Student: The target is an RNA polymerase subunit H/Rpb5 C-terminal domain-containing protein: MNNQKQTSFTVSKIYKSRKNLLTILEKRGFDISDYNNFGINEIQAMYVNKQLDMLLSKKNGKKIYVKYHVTHKNGSSTFPKLRDSHINDYIDDLYNLEEILNKEDELLIIVKDQNINKTLEEYMEFIFIKDNHYINILKIKELLFNILEHCMVPEHKILTEKEKEKIYEKYKIMQDSELPEISRFDPIAKVLGVRPGELCEITRSSKTSITSKYYRLCS

The starting nanobody, numbered sequentially along its chain, is: EVQLVESGGGLVKPGGSLRLSCAASGFAVSARVMAWFRQAPGKEREFVSAIIEDGITYYVDSVKGRFTISRDNAKNSLYLQMNSLRAEDTAVYYCAAVGSRYSGSMEYDYWGQGTLVTVSS

Backbone model:
């Protein structure tokens, strides 16, 4: 009885967070057609059977694998904490053994209640520097609403390499340190999948002006 | 026009030290991710160490505490101080730089020709 109540509460949060995530991924250009239109009963079955993971593609062939690190291990009521060893295992499975992902793709890991500490962030930076594997981690809680639709969050656009070059030329930017930064671990950057070295164009509207554009370099 | 030229390789006994240098031209070493890789005979090239634009350094576990990456912006050079050398460190060592600061990718497009380090008793 208590396990069914906890499972129903957890499934309800996964259901809501997954719908928001799919809306976000669609705005990023991913085809969501294989995963939209599941109801809460189907999500419950997927949760119990460890079938929540998703693989989505853009038209240009770039992929995202959404890994759900949310299952109870060995009947425990507490989730196993995501550790660098788990990330390494997922990388080995998805990039090396099954070759589902390549260096242009993204691995997104969904966790239930874990706050991501500095040690894990440093590990994620290391594997990007060493192997060019881009990893993000989001909590279910962070996806219970669509942060991109919040009225206080301005539009962010990740510029292409050519667009970035034009901005550097236009404003006579000679080195990256001249730009304000956005951390890859910033909640907006994580949701948008911003990679270190990419330039974000931020468009704000105000009551007294038409629009203004700001630029932040992902660190 | 980007060039990376390594030097400082040689023959050394186990437990010894070497300092590798990489002279860079065509860009500022402080403006890009710079790294050392190595390739032992019959093996794939492997990552050793990197230094990023803000000076943070990274090392593979097998060299932590023994190797130190650094740069000298005035000489536009990258260095690898290698201490407590072991036979397994024998390899051709390459200096590398990330090619495009615009790509959002850790692609090392520029490579030196390599310098041989031999650790032998």
């Amino acid at each position: 009885m208590n396990n069914q109540k906890q499972t129903s509460f957890t499934v309800s949060k996964i259901y809501k967070s997954r719908k928001n995530l799919l809306t976000i991924l669609e705005k990023r250009g991913f085809d969501i057609s294989d995963y939209n239109n599941f109801g809460i009963n189907e999500i419950q079955a997927m949760y119990v059977n460890k079938q929540l993971d998703m693989l989505l593609s853009k038209k240009n062939g770039k992929k995202i694998y959404v890994k759900y690190h949310v299952t109870h291990k060995n009947g425990s009521s507490t989730f196993p904490k995501l550790r660098d060893s788990h990330i390494n295992d997922y990388i080995d499975d998805l990039y090396n053994l099954e070759e589902i992902l390549n260096k242009e793709d993204e691995l997104l890991i969904i966790v239930k209640d874990q706050n991501i500490n500095k040690t894990l962030e440093e590990y994620m930076e290391f594997i990007f520097i060493k192997d060019n594997h881009y990893i993000n981690i989001l909590k279910i809680k962070e996806l219970l609403f669509n942060i991109l639709e919040h009225c206080m969050v301005p539009e962010h656009k990740i510029l292409t390499e050519k667009e970035k070059e034009k901005i550097y030329e236009k404003y006579k930017i000679m080195q990256d340190s001249e730009l304000p930064e956005i951390s890859r671990f910033d909640p907006i950057a994580k949701v948008l999948g911003v990679r270190p070295g990419e330039l974000c164009e931020i468009t704000r509207s105000s009551k007294t002006s038409i629009t203004s554009k700001y630029y932040r370099l992902c660190s | 026009e980007v060039q990376l030229v390594e030097s400082g390789g040689g023959l050394v006994k186990p437990g010894g030290s070497l300092r590798l240098s990489c002279a860079a031209s065509g860009f500022a070493v402080s403006a890009r991710v710079m790294a050392w890789f190595r390739q032992a005979p019959g093996k794939e090239r492997e990552f050793v160490s990197a230094i990023i634009e803000d000076g943070i350094t990274y090392y593979v576990d097998s060299v932590k505490g023994r190797f130190t990456i650094s740069r000298d912006n005035a000489k536009n050079s990258l260095y690898l101080q290698m201490n407590s050398l072991r036979a397994e460190d024998t390899a051709v060592y390459y200096c590398a730089a990330v090619g495009s600061r615009y790509s959002g990718s850790m692609e090392y497009d520029y490579w030196g020709q390599g310098t041989l380090v031999t650790v032998s008793s």

All structures and outcomes here are computed predictions, unconfirmed by experiment.

Would the binder substitutions Y102H and G104L be worth keeping?

Tutor: No, predicted binding declines sharply. In the starting CDR3, Tyr102 rests against target Glu161 and Lys164, while Gly104 skims target Phe128 and the Arg195 to Glu198 stretch. Leucine may be too bulky there, but the variant cannot be placed reliably, so the cause is uncertain.

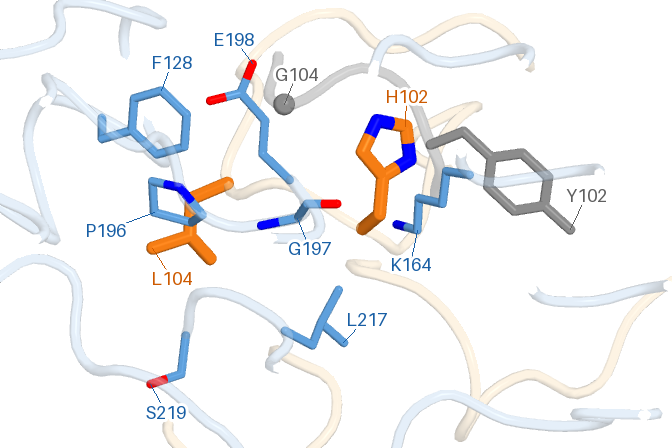
Y102H and G104L on the earlier pose, with old side chains gray, new ones orange, and target residues including Phe128, Lys164 and Pro196 blue. The close-ups each come from a single predicted structure, whose polar contacts are dashed; the text counts only contacts that most of the models share.

Student: How would you characterise S105T with M106A?

Tutor: Predicted binding is impaired. In CDR3, Thr105 loses serine's hydrogen bond to target Asn132. Met106 lies against target Phe128, Ile129 and Asn132, whereas alanine keeps only the Phe128 contact and a backbone hydrogen bond to Asn132. Either loss could matter.

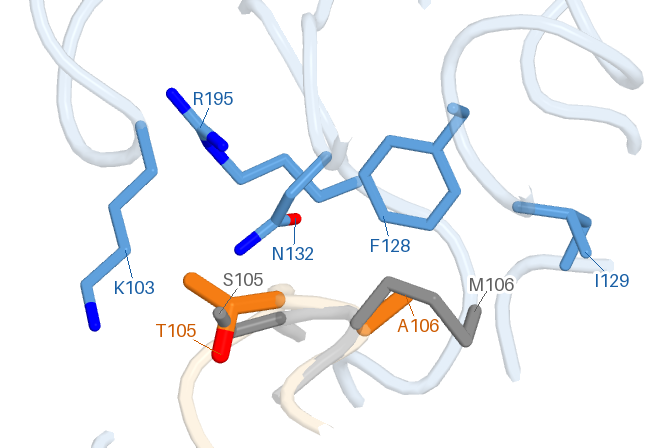
S105T and M106A beside target Phe128, Ile129 and Asn132.

Student: Which way, if any, would S100Y with S103Y move binding?

Tutor: Far downward, by prediction. In CDR3, Ser100 hydrogen-bonds to target Glu161, and Ser103 brushes target Glu161 and Glu198. Two large rings might crowd this acidic patch, though there is no dependable pose to show it.

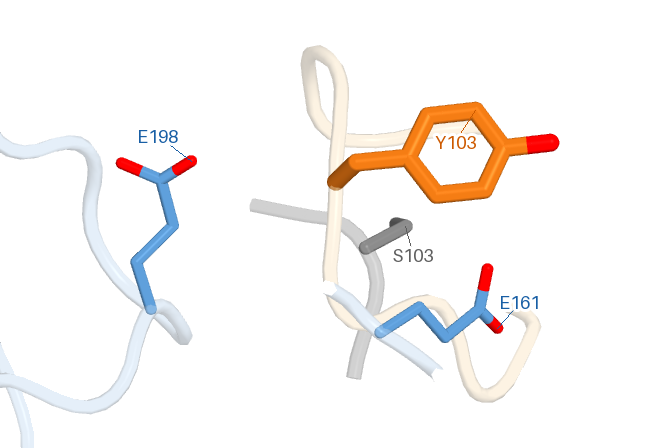
S103Y overlaid on the earlier pose, near target Glu161 and Glu198.

Student: Is Y58F with M106A worth adopting?

Tutor: No, modelled binding declines. Removing the hydroxyl from CDR2's Tyr58 costs its hydrogen bond and packing with target Glu125, although the ring still meets target Phe126 and Ile129. Ala106 reaches target Phe128 and Ile129 but holds Asn132 only through its backbone. Both variants containing M106A fare worse, which casts suspicion on it without isolating it.

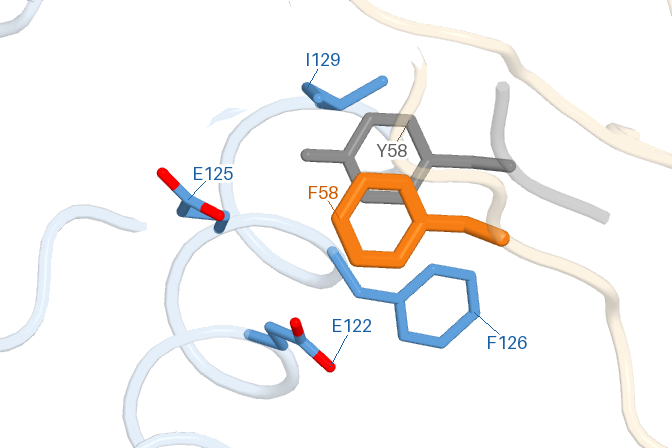
Y58F beside target Glu125, Phe126 and Ile129.

Student: What is the outcome of G104S with M106G?

Tutor: Weaker predicted binding. Binder Ser104 makes only glancing contacts, as glycine did, and Gly106 gives up all of methionine's packing. The hydrogen bonds from binder Tyr58 to target Glu125 and binder Ser105 to target Asn132 also disappear. Stripping away the methionine side chain plausibly loosens the loop.

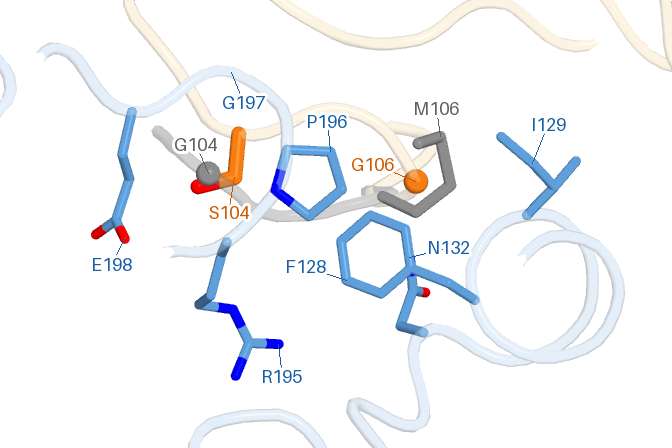
G104S and M106G near target Phe128, Asn132 and Pro196.

Student: Where would Y58N with Y102V take binding?

Tutor: Steeply down, in the prediction. Binder Tyr58 covers target Glu125, Phe126 and Ile129, and binder Tyr102 meets target Glu161 and Lys164. Shrinking both may weaken two patches at once, but no trustworthy arrangement emerges to check that.

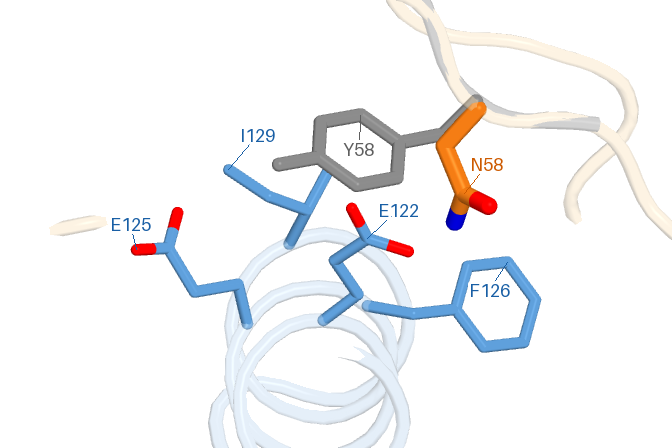
Y58N overlaid on the earlier pose, beside target Glu125, Phe126 and Ile129.

Student: Would S103R with Y108K merit keeping?

Tutor: No, expected binding falls heavily. In CDR3, Ser103 has only slight contact, while Tyr108 hydrogen-bonds to the backbone of target Ile129. Flexible lysine may replace that ring poorly, or arginine may not fit. The variant's placement is too uncertain to tell.

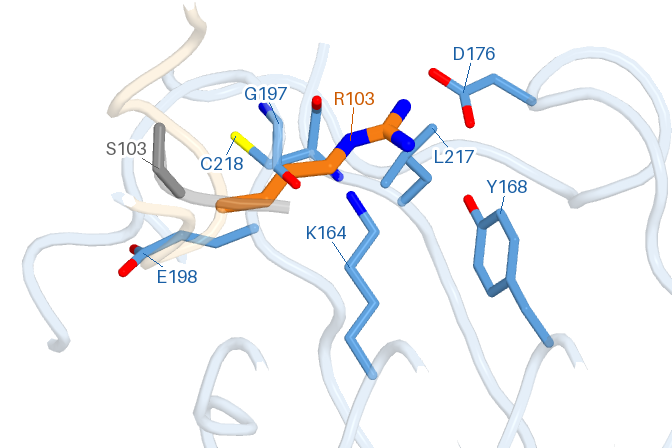
S103R overlaid on the earlier pose, near target Lys164, Asp176 and Glu198.

Student: How does Y59L fare?

Tutor: Predicted binding is essentially unchanged. Tyrosine and leucine alike only graze target Phe126, so this CDR2 side chain probably contributes little. The starting design remains the current lead.

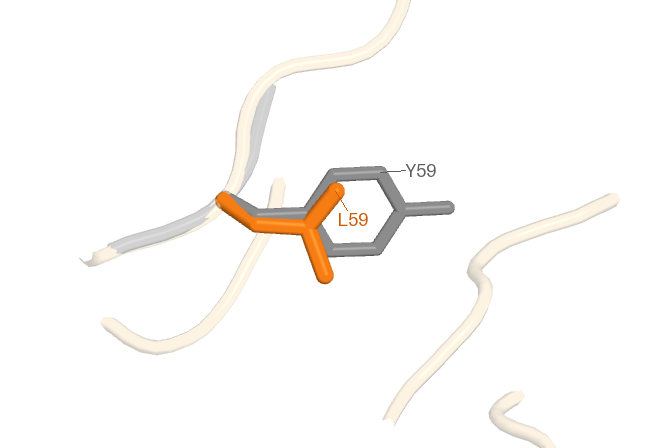
Y59L, with no target residue close enough to be drawn.

Student: In what direction, if any, does E53P shift binding?

Tutor: Upward, by prediction, and E53P joins the current lead. Glu53 in CDR2 sits near target Asp176, and both are negative. Proline makes no lasting target contact, so relief of repulsion is a likely explanation, perhaps helped by a stiffer loop. Elsewhere, binder Phe47 gains contact with target Phe126, though binder Val60 leaves target Lys130 and binder Asp54 approaches the like-charged target Glu181.

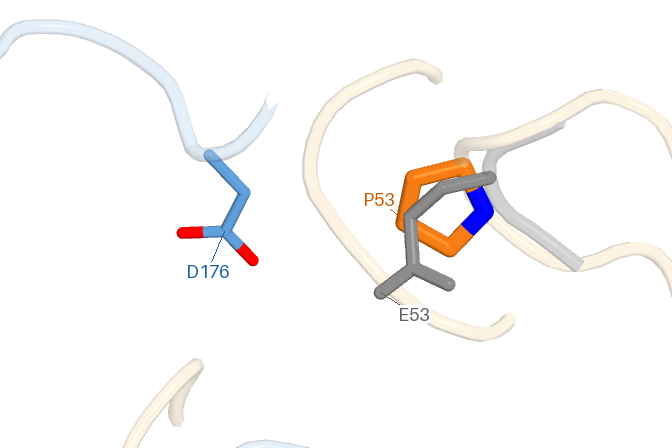
E53P near target Asp176.

Student: Would I56K with Y102Q be worth retaining?

Tutor: Yes, computed binding improves, and both carry forward. In CDR2, Ile56 has no stable partner, whereas Lys56 forms a salt bridge with target Glu125. Binder Gln102 surrenders tyrosine's packing against target Glu161 and Glu165, but neighbouring Ser103 gains a backbone hydrogen bond to Glu161. The new charge pair plausibly helps, though the two substitutions' effects cannot be separated.

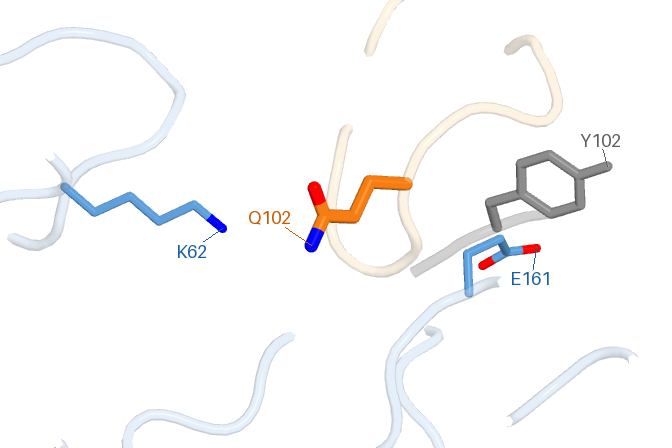
Y102Q near target Lys62 and Glu161, with the old binder laid onto the new pose.

Student: Describe the effect of S103W with M106H.

Tutor: Predicted binding is severely impaired. Binder Ser103 hydrogen-bonds to target Glu161, while tryptophan instead lies against target Phe128, Ile129, Pro196 and Gly197. Binder His106 loses methionine's packing, and binder Ser105 loses its bond to target Asn132. The new ring contacts apparently cannot compensate.

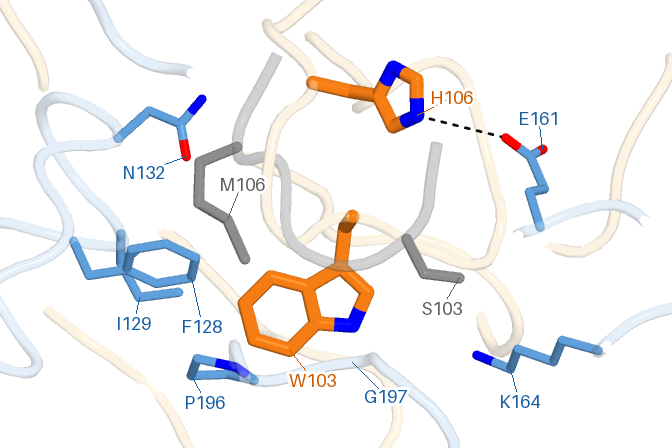
S103W and M106H near target Phe128, Ile129, Asn132 and Glu161.

Student: Which way, if any, does binding go with I52R and Y58F?

Tutor: Up, according to the prediction, so both enter the current lead. In CDR2, Arg52 preserves isoleucine's contact with target Ile129 and adds a salt bridge to target Glu125. Its long stem and charged tip seem well suited to these adjacent nonpolar and acidic residues. Binder Phe58 keeps tyrosine's packing, and since Tyr58 no longer hydrogen-bonds to Glu125 in the preceding lead, losing the hydroxyl may cost little.

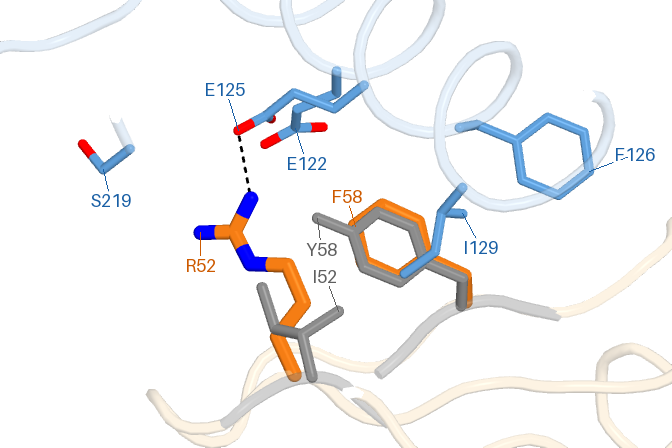
I52R and Y58F beside target Glu125, Phe126 and Ile129.

Student: Should R52L with F58L be kept?

Tutor: No, modelled binding drops greatly. Binder Leu52 still meets target Ile129, and binder Leu58 meets target Phe126 and Ile129, but the salt bridge and ring contact with target Glu125 are gone. Nonpolar contact alone seems a poor substitute on this helix.

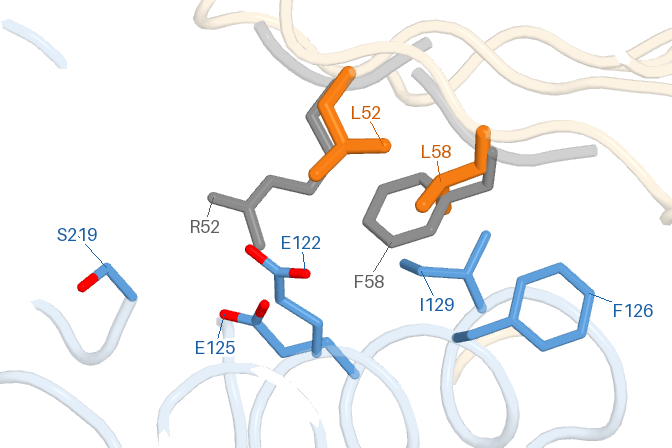
R52L and F58L beside target Glu125, Phe126 and Ile129.

Student: How would you sum up S103W with G104R?

Tutor: Reduced predicted binding. In the current lead, Gly104 makes backbone hydrogen bonds to target Arg195 and Pro196. Arginine trades these for packing and a salt bridge with target Glu104, while nearing the positive target Lys62. Binder Trp103 leaves target Glu161 and hydrogen-bonds to target Asp176. The lost backbone bonds and the repulsion may outweigh the gains.

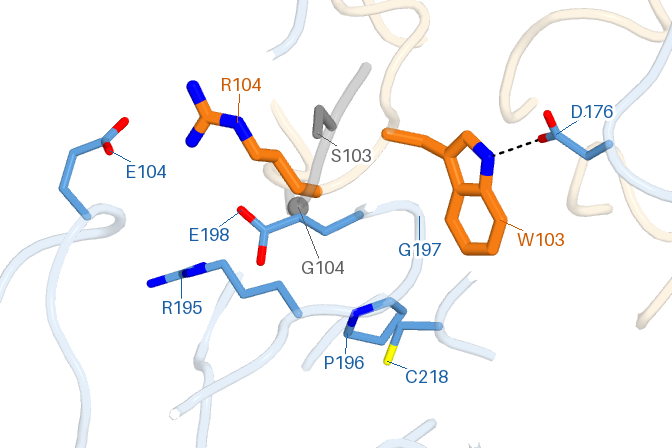
S103W and G104R near target Glu104, Asp176, Arg195 and Pro196.

Student: How would G104P with M106L move binding?

Tutor: Strongly downward, by prediction. Binder Pro104 touches target Glu161, Arg195 and Glu198 but loses glycine's backbone bonds, consistent with proline's rigidity and missing amide hydrogen. Binder Leu106 still reaches target Phe128 and Ile129, yet both it and Ser105 lose their bonds to target Asn132, suggesting a distorted loop.

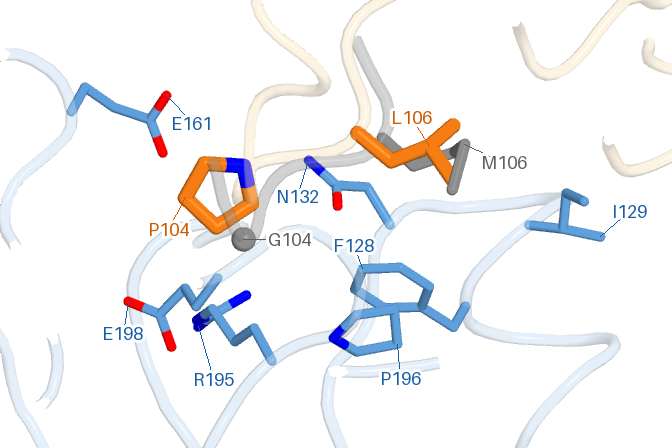
G104P and M106L near target Phe128, Asn132, Arg195 and Pro196.

Student: Which design ranks highest overall?

Tutor: The one carrying I52R, E53P, I56K, Y58F and Y102Q. Its interface is confidently modelled, and its predicted binding is far better than the starting design's. Its sequence is: EVQLVESGGGLVKPGGSLRLSCAASGFAVSARVMAWFRQAPGKEREFVSAIRPDGKTFYVDSVKGRFTISRDNAKNSLYLQMNSLRAEDTAVYYCAAVGSRQSGSMEYDYWGQGTLVTVSS

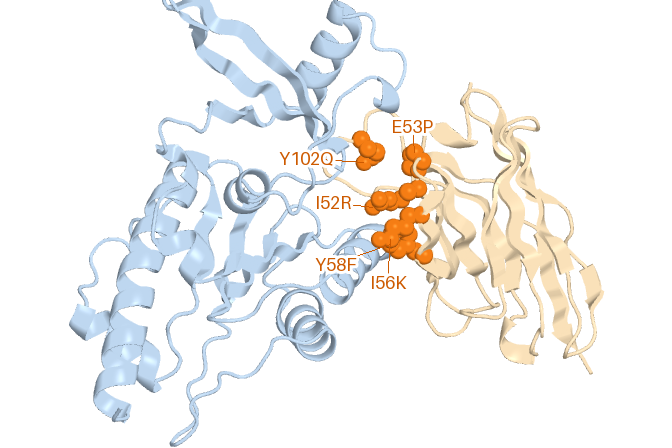
The whole final complex, with the target pale blue, the binder pale orange and the changed side chains as orange spheres.

Student: What does this target want from a binder?

Tutor: The predictions favor nonpolar cover for the target helix bearing Phe126, Phe128, Ile129 and Lys130, supplied by binder Val33, Phe47, Ala50, Phe58, Val60 and Met106. They also favor positive side chains at binder 52 and 56, facing target Glu125, and neutral proline over glutamate at 53.

In CDR3, the favored design uses Gly104's backbone to hold target Arg195 and Pro196, Ser105 and Met106 to hold target Asn132, and Tyr108 to reach the backbone of target Ile129. Binder Arg101 pairs with target Glu165, and the small Ser103 sits against target Glu161.

The predictions argue against bulk at binder 103, replacing Gly104 or Met106, and losing the aromatic ring at 58. Those warnings all come from paired substitutions, so each position's own share remains an inference.